A heavy-chain and light-chain interface on a mycobacterial thioesterase domain

The most distinctive residue of this site is a glutamate on a helix, a negative charge set among isoleucine, leucine and phenylalanine side chains. The target is a thioesterase domain-containing protein from Mycobacteriaceae, and the binder is an antibody Fv, a heavy-chain and a light-chain variable domain. All structures and binding effects described here are computed predictions; none has been measured.

The target sequence is: MAHITTTVYLNEGEDHFFGFNTYAPARLHQAAHFDLELLHGAPADIVIPGALEIVFEQLNIARPQHSWALRYRLAGNRSLSVGDVVVLGETAWACAGVGWTPITADQLRAALPATR

The starting design is: VH: QVQLVQSGAEVKKPGSSVKVSCKASGGIYVYLSNSWVRQAPGQGLEWMGWILPYFPSKNYAQKFQGRVIITADESSNTAYMELNSLKSEDTAVYYCAKRTGKATKELGHLTWTGLDIWGQGTMVTVSS VL: DIVLTQTPLSLPVSLGDQASISCRSSQSKLEGFRSIYPHWYLQKPGQSPKLLIYKTSNRESGVPDRFSGSGSGTDFTLKISRVEAEDLGVYFCSQRLFFSTFTFGAGTKLELK

The two are predicted to dock like this:
Amino acid sequence: MAHITTTVYLNEGEDHFFGFNTYAPARLHQAAHFDLELLHGAPADIVIPGALEIVFEQLNIARPQHSWALRYRLAGNRSLSVGDVVVLGETAWACAGVGWTPITADQLRAALPATR
Amino acid sequence: QVQLVQSGAEVKKPGSSVKVSCKASGGIYVYLSNSWVRQAPGQGLEWMGWILPYFPSKNYAQKFQGRVIITADESSNTAYMELNSLKSEDTAVYYCAKRTGKATKELGHLTWTGLDIWGQGTMVTVSS
Amino acid sequence: DIVLTQTPLSLPVSLGDQASISCRSSQSKLEGFRSIYPHWYLQKPGQSPKLLIYKTSNRESGVPDRFSGSGSGTDFTLKISRVEAEDLGVYFCSQRLFFSTFTFGAGTKLELK
């Protein structure tokens, strides 16, 4: 049994529905962190799109089927939408209008609160 | 381009089972959910269920719960649909269909795309 | 569940006519505030269905520009600006509701008068 470590960041920018802005401060907050189950290992390029689809669907339905999606809903989070970010393993993906845009580790770090 | 080739026509008796295969070849396998859709003679399209290979994710239409089993063998790029306890009203053409999502030419897909690749269909006739 | 109602069920035409096919959804949104985005398929006699239009108005690769889709809310339309013989067959609208469900309209048969 293999897993993809998954972190969901919601975009708190007022204009997030236009997409993740790589040129201005986006303010992301972590809304979920969980392992997404795979039946067995596979190349990342094969499974990343399926993983994004699962995460998007589960965080947009009222009766999620996974405990991490139920916890996300019960915490009062809004549905995952354009401008939000999903990190799958070592790669980060910003939700766009017609798909997902990869973002660099530096772009992600710039959008997170400064650590102390 | 991904192509889907299904197993041949079958004639079955009521109460038996059928297992239809669907082999994918060519192209890139990214975004390849496997749906099964059937069409009784002279009737419309009826979605039966889907599976997402590499993930435990699957779902069956309520009408087929308990009778349908959809599986995938990632090593052979083959999906299977098994329908048990056959009745005469299960006589239909059974299609496998995939949603490819444009991943090979674009970023991952957020939008609700349709079933863009279809197998040729497998006629299953259930008669005594 | 969402019910997709297609009208008309049969649409007799002459070649060169404009044709218009309606798909009405029983709901305008899914849970989670998502809009309905139907797809359109054509099934020619003896063939598998083929995707024509995805997400209301986007033509699949290789689909002629005489096909157009439109609509919002609960009402969606497929139009053919000038019907050709190769356009004859049964048109289905469909909706993918969630990761877990998919549904089709009953179909509209486009046929010669």

Residues are numbered sequentially along each chain as shown, not by an antibody numbering scheme. The glutamate is target Glu53. In the starting model it forms salt bridges with heavy-chain Arg99 in CDR-H3 and light-chain Arg96 in CDR-L3. Around it lies a largely hydrophobic surface. Heavy-chain Phe55, in CDR-H2, packs against target Leu36, Leu38, Val47, Gly50, Ala51 and Ile54, while its neighbour Tyr54 pairs backbone to backbone with target Leu39. On the light-chain side, Arg34 of CDR-L1 lies against target Phe56, and Phe98 of CDR-L3 against target Ile61. Each variant below is compared with the incumbent, the best design so far, which at the outset is the starting design.

The first variant carries the light-chain mutation Ser35Glu in CDR-L1, and it is predicted to be neutral, so the incumbent is unchanged. Ser35 has no steady contact with the target, and neither does Glu35. The mutation adds a negative charge, but the model gives that charge no partner, which is consistent with the absence of any clear effect.

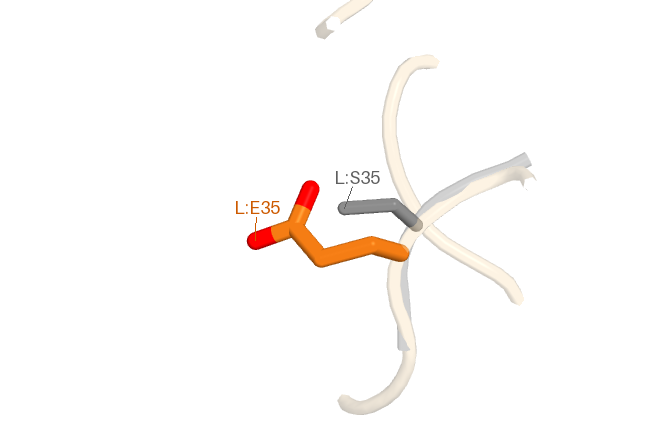
Close-up of light-chain Ser35Glu, with the old side chain in gray and the new one in orange; no target residue (blue in these close-ups) is near enough to be drawn. Only one of the repeated predictions is pictured each time, with dashes for its possible hydrogen bonds; some don't hold up in repeat predictions, and the text doesn't count them.

The next variant combines heavy-chain Leu107Tyr in CDR-H3 with light-chain Arg96Pro and Phe99Trp in CDR-L3. Together they are predicted to impair binding, and the incumbent stays. Tyr107 packs on target Trp93, where Leu107 only grazes Trp100, Thr101 and Pro102. Pro96, however, loses the salt bridge to Glu53, and Trp99 keeps only slight contact with Glu53 and Phe56, without the backbone hydrogen bond that Phe99 makes to Glu57. Elsewhere, light-chain Glu31 gains a salt bridge to target Arg73. Proline has no charge to offer Glu53, which may contribute to the loss, but the three mutations are not separated.

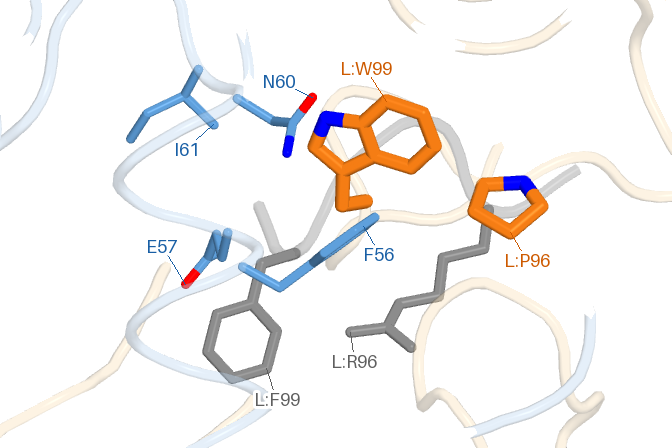
Close-up of light-chain Phe99Trp and Arg96Pro near target Phe56, Glu57, Asn60 and Ile61, with the old binder laid onto the new pose.

Heavy-chain Pro56Ile, in CDR-H2, is then paired with light-chain Ser35Glu. Predicted binding is stronger, and this variant becomes the incumbent. Pro56 packs on target Leu39; Ile56 packs instead on Met1 and Glu37, and its backbone hydrogen-bonds to Gln65. Glu35 now pairs backbone to backbone with Gly97 and packs on Gly97 and Val98. Heavy-chain Tyr54 also gains a hydrogen bond to the backbone of His40. Since Ser35Glu alone is predicted to be neutral, the benefit probably depends on Ile56, either by itself or together with Glu35; Pro56Ile is not tested alone.

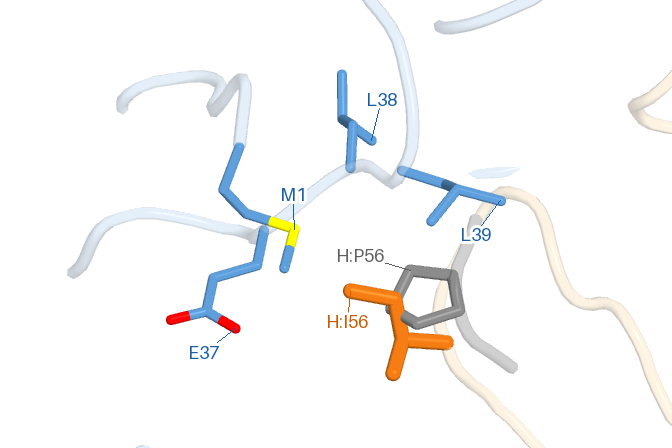
Close-up of heavy-chain Pro56Ile with target Met1, Glu37, Leu38 and Leu39.

In CDR-L1, the light-chain mutation Gly32Pro stands alone and is predicted to be strongly deleterious. The incumbent is retained. Gly32 pairs backbone to backbone with target Val82, whereas Pro32 has no steady contact. The change reaches neighbouring residues: light-chain Arg34 loses both its salt bridge to Glu53 and its packing on Phe56, and heavy-chain Trp112 no longer packs on Glu53. Heavy-chain Arg99 regains a salt bridge to Glu53, yet this does not rescue the prediction. A likely reason is that rigid proline does not suit a place where the loop's backbone meets the target.

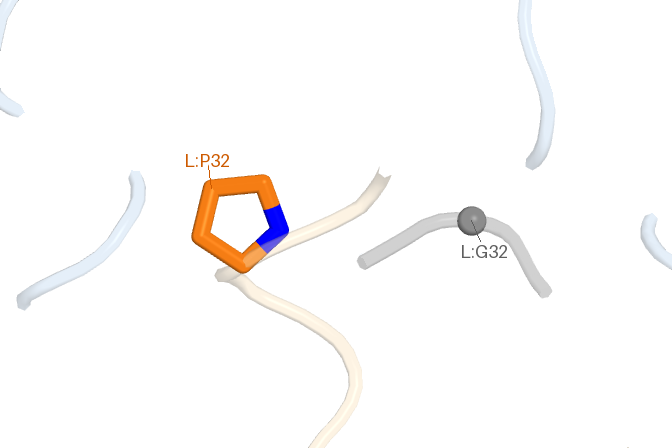
Close-up of light-chain Gly32Pro, with the old binder laid onto the new pose; no target residue is near enough to be drawn.

A further variant joins heavy-chain Lys58Asn in CDR-H2 to light-chain Gly32Val. It is expected to reduce affinity greatly, so the incumbent stands. Asn58 brushes target Gln65 much as Lys58 does. Val32, by contrast, loses the backbone pairing with Val82 and is left with marginal contact, while heavy-chain Trp50 gives up its packing on Ile54. The lost backbone bond is the more plausible cause, as it also disappears with Pro32, but the pair is not tested apart.

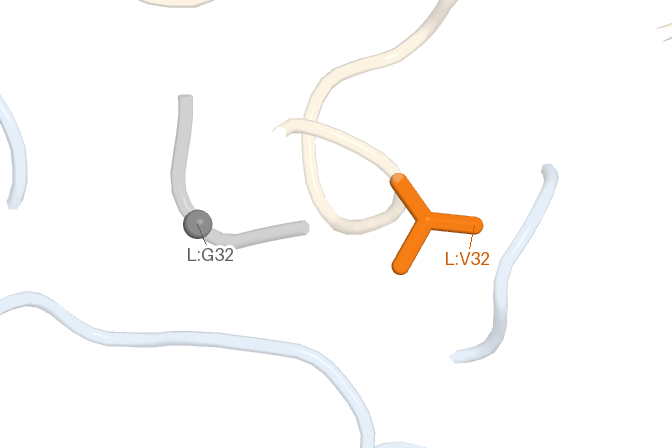
Close-up of light-chain Gly32Val, with the old binder laid onto the new pose; no target residue is near enough to be drawn.

Heavy-chain Pro53Val, in CDR-H2, is next combined with light-chain Gly32Asp and Arg34Tyr, both in CDR-L1. This variant too is predicted to be strongly deleterious, and the incumbent is kept. Val53 retains only the slight contact with target Leu39 that Pro53 has. Asp32 has no steady contact in place of the backbone bond to Val82. Tyr34 still packs on Phe56 but loses the salt bridge to Glu53. The whole binder shifts, and heavy-chain Tyr54 exchanges its hydrogen bond to the His40 backbone for packing on Pro43 and Ile46. Tyrosine cannot replace arginine's positive charge beside Glu53, a probable part of the loss, although no single mutation can be blamed.

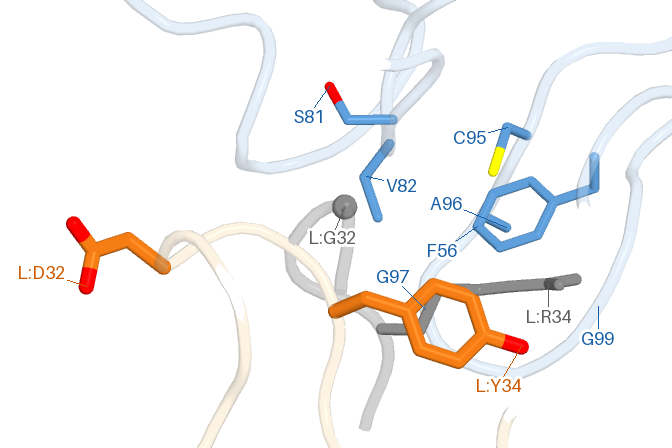
Close-up of light-chain Arg34Tyr and Gly32Asp with target Phe56, Ser81, Val82, Cys95, Ala96, Gly97 and Gly99.

Another variant brings together heavy-chain Ile56Met in CDR-H2, heavy-chain Trp112His in CDR-H3 and light-chain Arg34Tyr. Predicted binding is much weaker, and the incumbent does not change. Met56 packs on Met1, Glu37 and Leu38 but lacks the backbone hydrogen bond to Gln65. His112 hydrogen-bonds to Glu53 and packs on it, yet gives up Pro49. Tyr34 packs widely, on Phe56, Val82, Cys95 and Gly97, again without a salt bridge to Glu53. The missing charge may matter more than the added packing, but the three mutations leave this unproven.

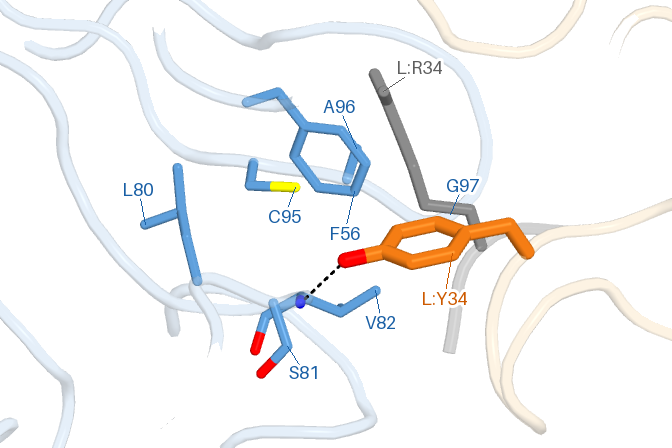
Close-up of light-chain Arg34Tyr with target Phe56, Leu80, Ser81, Val82, Cys95, Ala96 and Gly97.

The single heavy-chain mutation Ser57Thr, in CDR-H2, is predicted to improve binding, and the variant becomes the new incumbent. Ser57 hydrogen-bonds to target His66. Thr57 keeps that bond and also packs on Ile54, while light-chain Arg34 gains a hydrogen bond to the backbone of Gly99. Threonine retains serine's hydroxyl and adds a methyl group, which plausibly suits a spot that is polar on one side and greasy on the other.

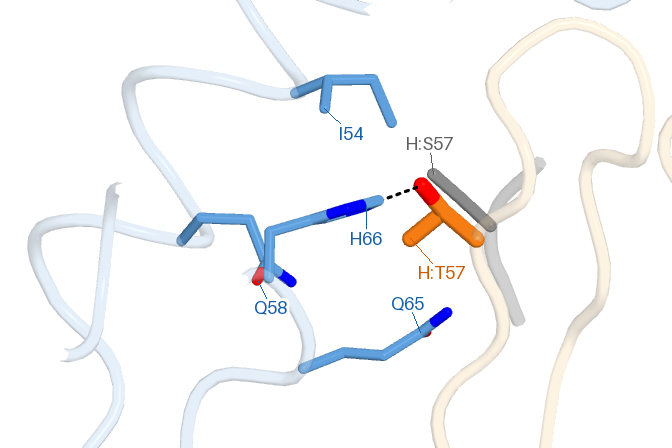
Close-up of heavy-chain Ser57Thr with target Ile54, Gln58, Gln65 and His66.

Heavy-chain Tyr54Ala in CDR-H2, light-chain Arg34His in CDR-L1 and light-chain Phe98Trp in CDR-L3 are made together. The combination is predicted to be strongly deleterious, leaving the incumbent in place. Ala54 keeps the backbone pairing with Leu39 but loses Tyr54's packing on Leu38, His40 and Val47 and its hydrogen bond to the His40 backbone. His34 packs on Phe56 alone, without Arg34's salt bridge to Glu53 or its hydrogen bonds to the backbones of Ala96 and Gly99. Trp98 stays on Phe56, Glu57 and Asn60 but leaves Ile61. The small alanine removes much contact surface, one likely factor among several.

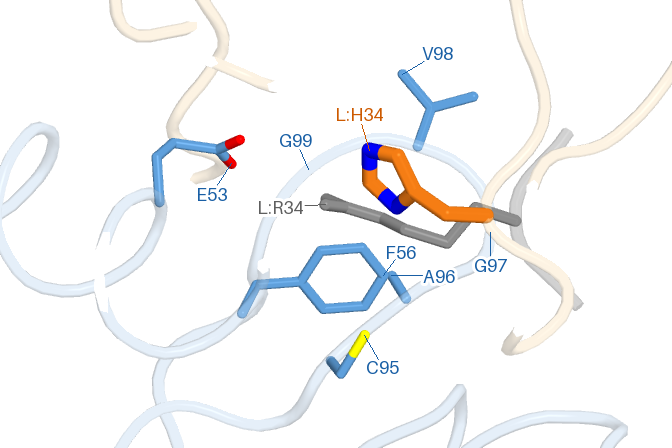
Close-up of light-chain Arg34His with target Glu53, Phe56, Cys95, Ala96, Gly97, Val98 and Gly99.

Light-chain Arg34Asn and Phe98Tyr form the next variant, which is expected to reduce affinity greatly; the incumbent remains. Asn34 contacts target Phe17, packing on it and hydrogen-bonding to its backbone, and abandons Glu53, Phe56 and Cys95. Tyr98 holds Asn60 and Ile61 but not Phe56 or Glu57. Light-chain Glu35 also loses its backbone pairing with Gly97. Asparagine is shorter than arginine and uncharged, so the loss of the Glu53 salt bridge is a reasonable explanation, though Phe98Tyr may share in the effect.

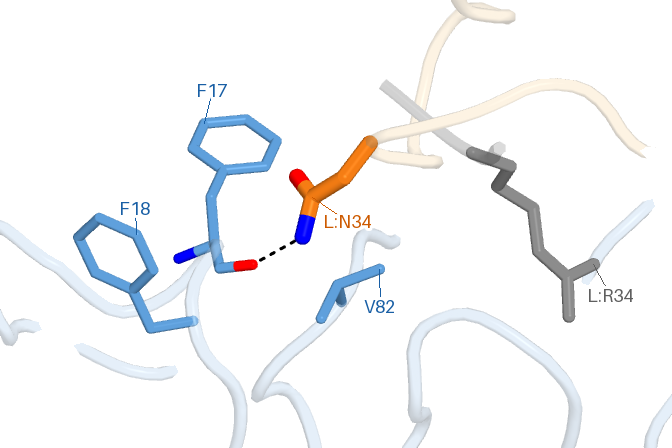
Close-up of light-chain Arg34Asn with target Phe17, Phe18 and Val82, with the old binder laid onto the new pose.

Heavy-chain Leu52Phe, in CDR-H2, is combined with light-chain Gly32Thr and Phe33Gly in CDR-L1. Predicted binding is stronger, and this variant takes over as the incumbent. Phe52 makes only light contact with Ile54, on which Leu52 packs. Thr32 keeps the backbone pairing with Val82 and adds packing on Phe56. Gly33 gives up Phe33's packing on Phe17 and Val82, while the adjacent Arg34 begins to pack on Val82. The new contact from Thr32 is the clearest visible gain, but the benefit belongs to the set of three.

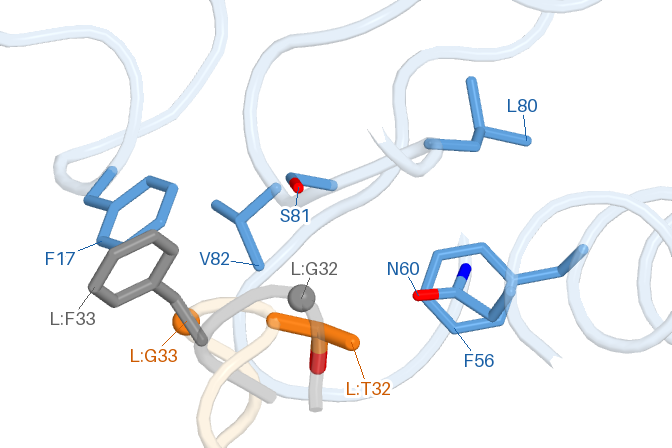
Close-up of light-chain Gly32Thr and Phe33Gly with target Phe17, Phe56, Asn60, Leu80, Ser81 and Val82.

The following variant contains heavy-chain Tyr31Leu in CDR-H1, heavy-chain Tyr54Arg in CDR-H2 and light-chain Arg34Lys in CDR-L1. It is predicted to be strongly deleterious, and the incumbent holds. In the incumbent, Tyr31 packs on His40 and Ile46, Tyr54 covers Leu38, His40, Ala42 and Val47, and Arg34 bridges to Glu53. The variant's model is too uncertain for its new contacts to be read. Lys34 preserves the positive charge, so charge alone does not account for the result, and the cause stays open.

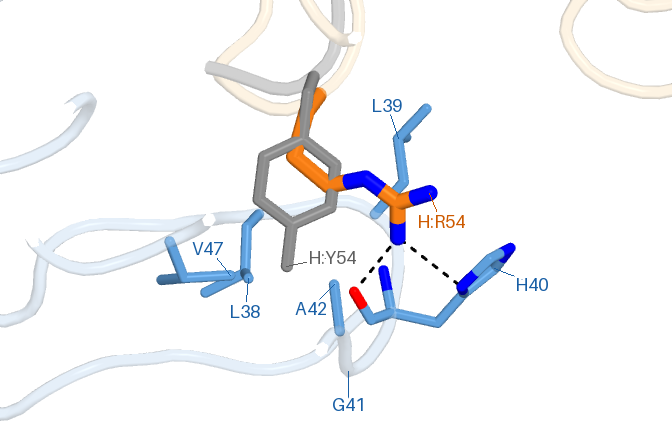
Close-up of heavy-chain Tyr54Arg with target Leu38, Leu39, His40, Gly41, Ala42 and Val47.

Light-chain Phe99Ala, a single mutation in CDR-L3, is predicted to be neutral, and the incumbent is not replaced. Phe99 packs on Gly50, Glu53 and Ile54; Ala99 packs on Glu53 and Glu57. Heavy-chain Phe52 now packs on Gly50 and Ile54, while heavy-chain Asn59 loses its hydrogen bond to Glu57. Phe52 may compensate for the lost aromatic ring by covering the same two residues.

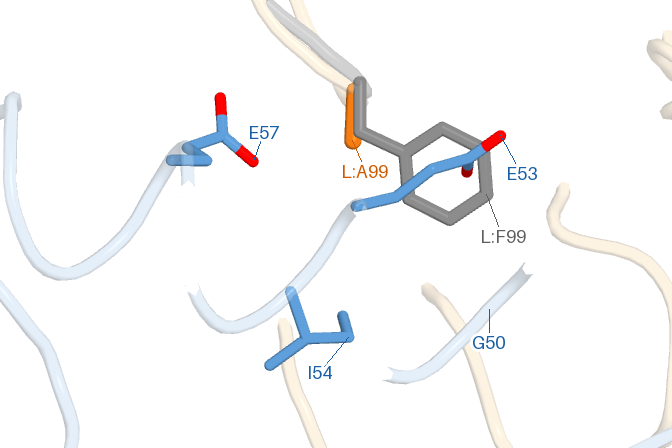
Close-up of light-chain Phe99Ala with target Gly50, Glu53, Ile54 and Glu57.

Heavy-chain Tyr54Leu and Lys58Thr, both in CDR-H2, are tested as a pair and also predicted to be neutral, so the incumbent is unchanged. Leu54 keeps the backbone pairing with Leu39 and packs on Leu38, His40 and Ala42, but loses Val47 and the hydrogen bond to the His40 backbone. Thr58 retains Lys58's backbone hydrogen bond to Gln65 and adds one from its side chain. Leucine is still large and hydrophobic, which may preserve enough of the contact, although one mutation could be masking the other.

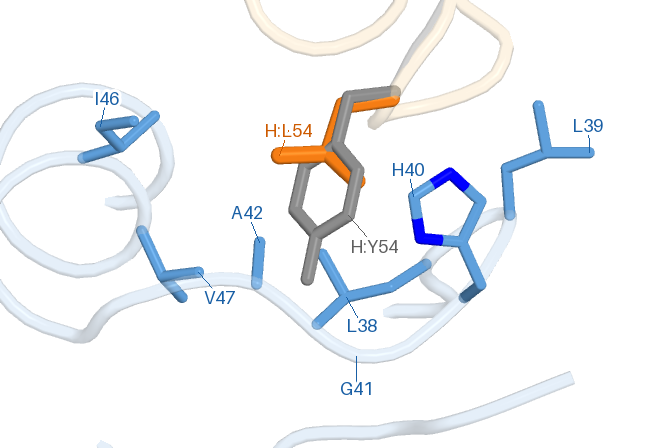
Close-up of heavy-chain Tyr54Leu with target Leu38, Leu39, His40, Gly41, Ala42, Ile46 and Val47.

The best design overall is therefore the variant that introduces heavy-chain Leu52Phe with light-chain Gly32Thr and Phe33Gly, on top of heavy-chain Pro56Ile and Ser57Thr and light-chain Ser35Glu. Its predicted binding is far stronger than that of the starting design; whether it binds in reality is unknown.

The best design's sequence is: VH: QVQLVQSGAEVKKPGSSVKVSCKASGGIYVYLSNSWVRQAPGQGLEWMGWIFPYFITKNYAQKFQGRVIITADESSNTAYMELNSLKSEDTAVYYCAKRTGKATKELGHLTWTGLDIWGQGTMVTVSS VL: DIVLTQTPLSLPVSLGDQASISCRSSQSKLETGREIYPHWYLQKPGQSPKLLIYKTSNRESGVPDRFSGSGSGTDFTLKISRVEAEDLGVYFCSQRLFFSTFTFGAGTKLELK

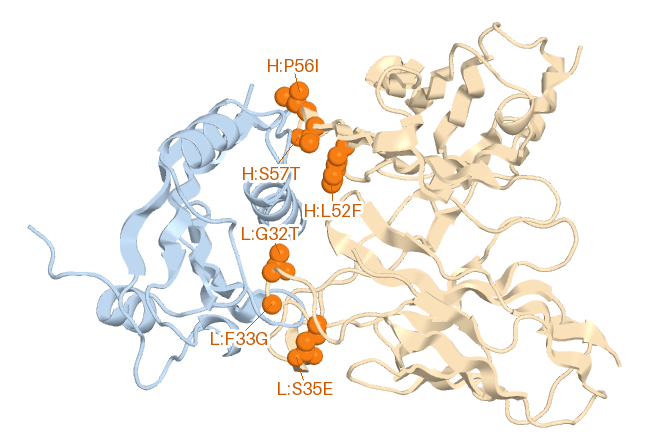
The whole final complex, with the target in pale blue, the binder in pale orange and the side chains that differ from the start shown as orange spheres.

What the predictions favor is a binder that answers the charge of Glu53 while covering the hydrophobic surface around it. Light-chain Arg34 is central: it bridges to Glu53 and packs on Phe56, Val82 and Cys95. Every variant that replaces it, whether with tyrosine, histidine, asparagine or lysine, is predicted to be much weaker, though always alongside other mutations. Arg96 offers Glu53 a second positive charge, and its one replacement, proline, also falls in a weaker combination.

At light-chain position 32, the backbone pairing with Val82 appears to be worth protecting. Proline alone is strongly deleterious in prediction, and valine and aspartate appear in poor combinations; all three lose the bond. Threonine, which keeps it and reaches Phe56, appears in a favorable one.

In CDR-H2, position 54 seems to need a sizeable side chain that can lie against Leu38 and His40. Tyrosine serves, and leucine is tolerated in its pair, while alanine and arginine occur only in strongly weakened sets. Threonine at position 57 has the cleanest support, improving the prediction on its own by joining a hydrogen bond to His66 with packing on Ile54. Isoleucine at position 56 is favored together with Glu35, and methionine there has only a poor combination to its name. Phe55 covers a broad hydrophobic patch and is never varied, so its importance is inferred from contacts alone. Light-chain Phe99 looks more dispensable, since alanine is neutral there.

The predictions thus advise against removing the positive charge facing Glu53, breaking the backbone pairing at Val82, or shrinking the side chain over Leu38 and His40. Where mutations were made together, these remain working hypotheses, best tested one residue at a time.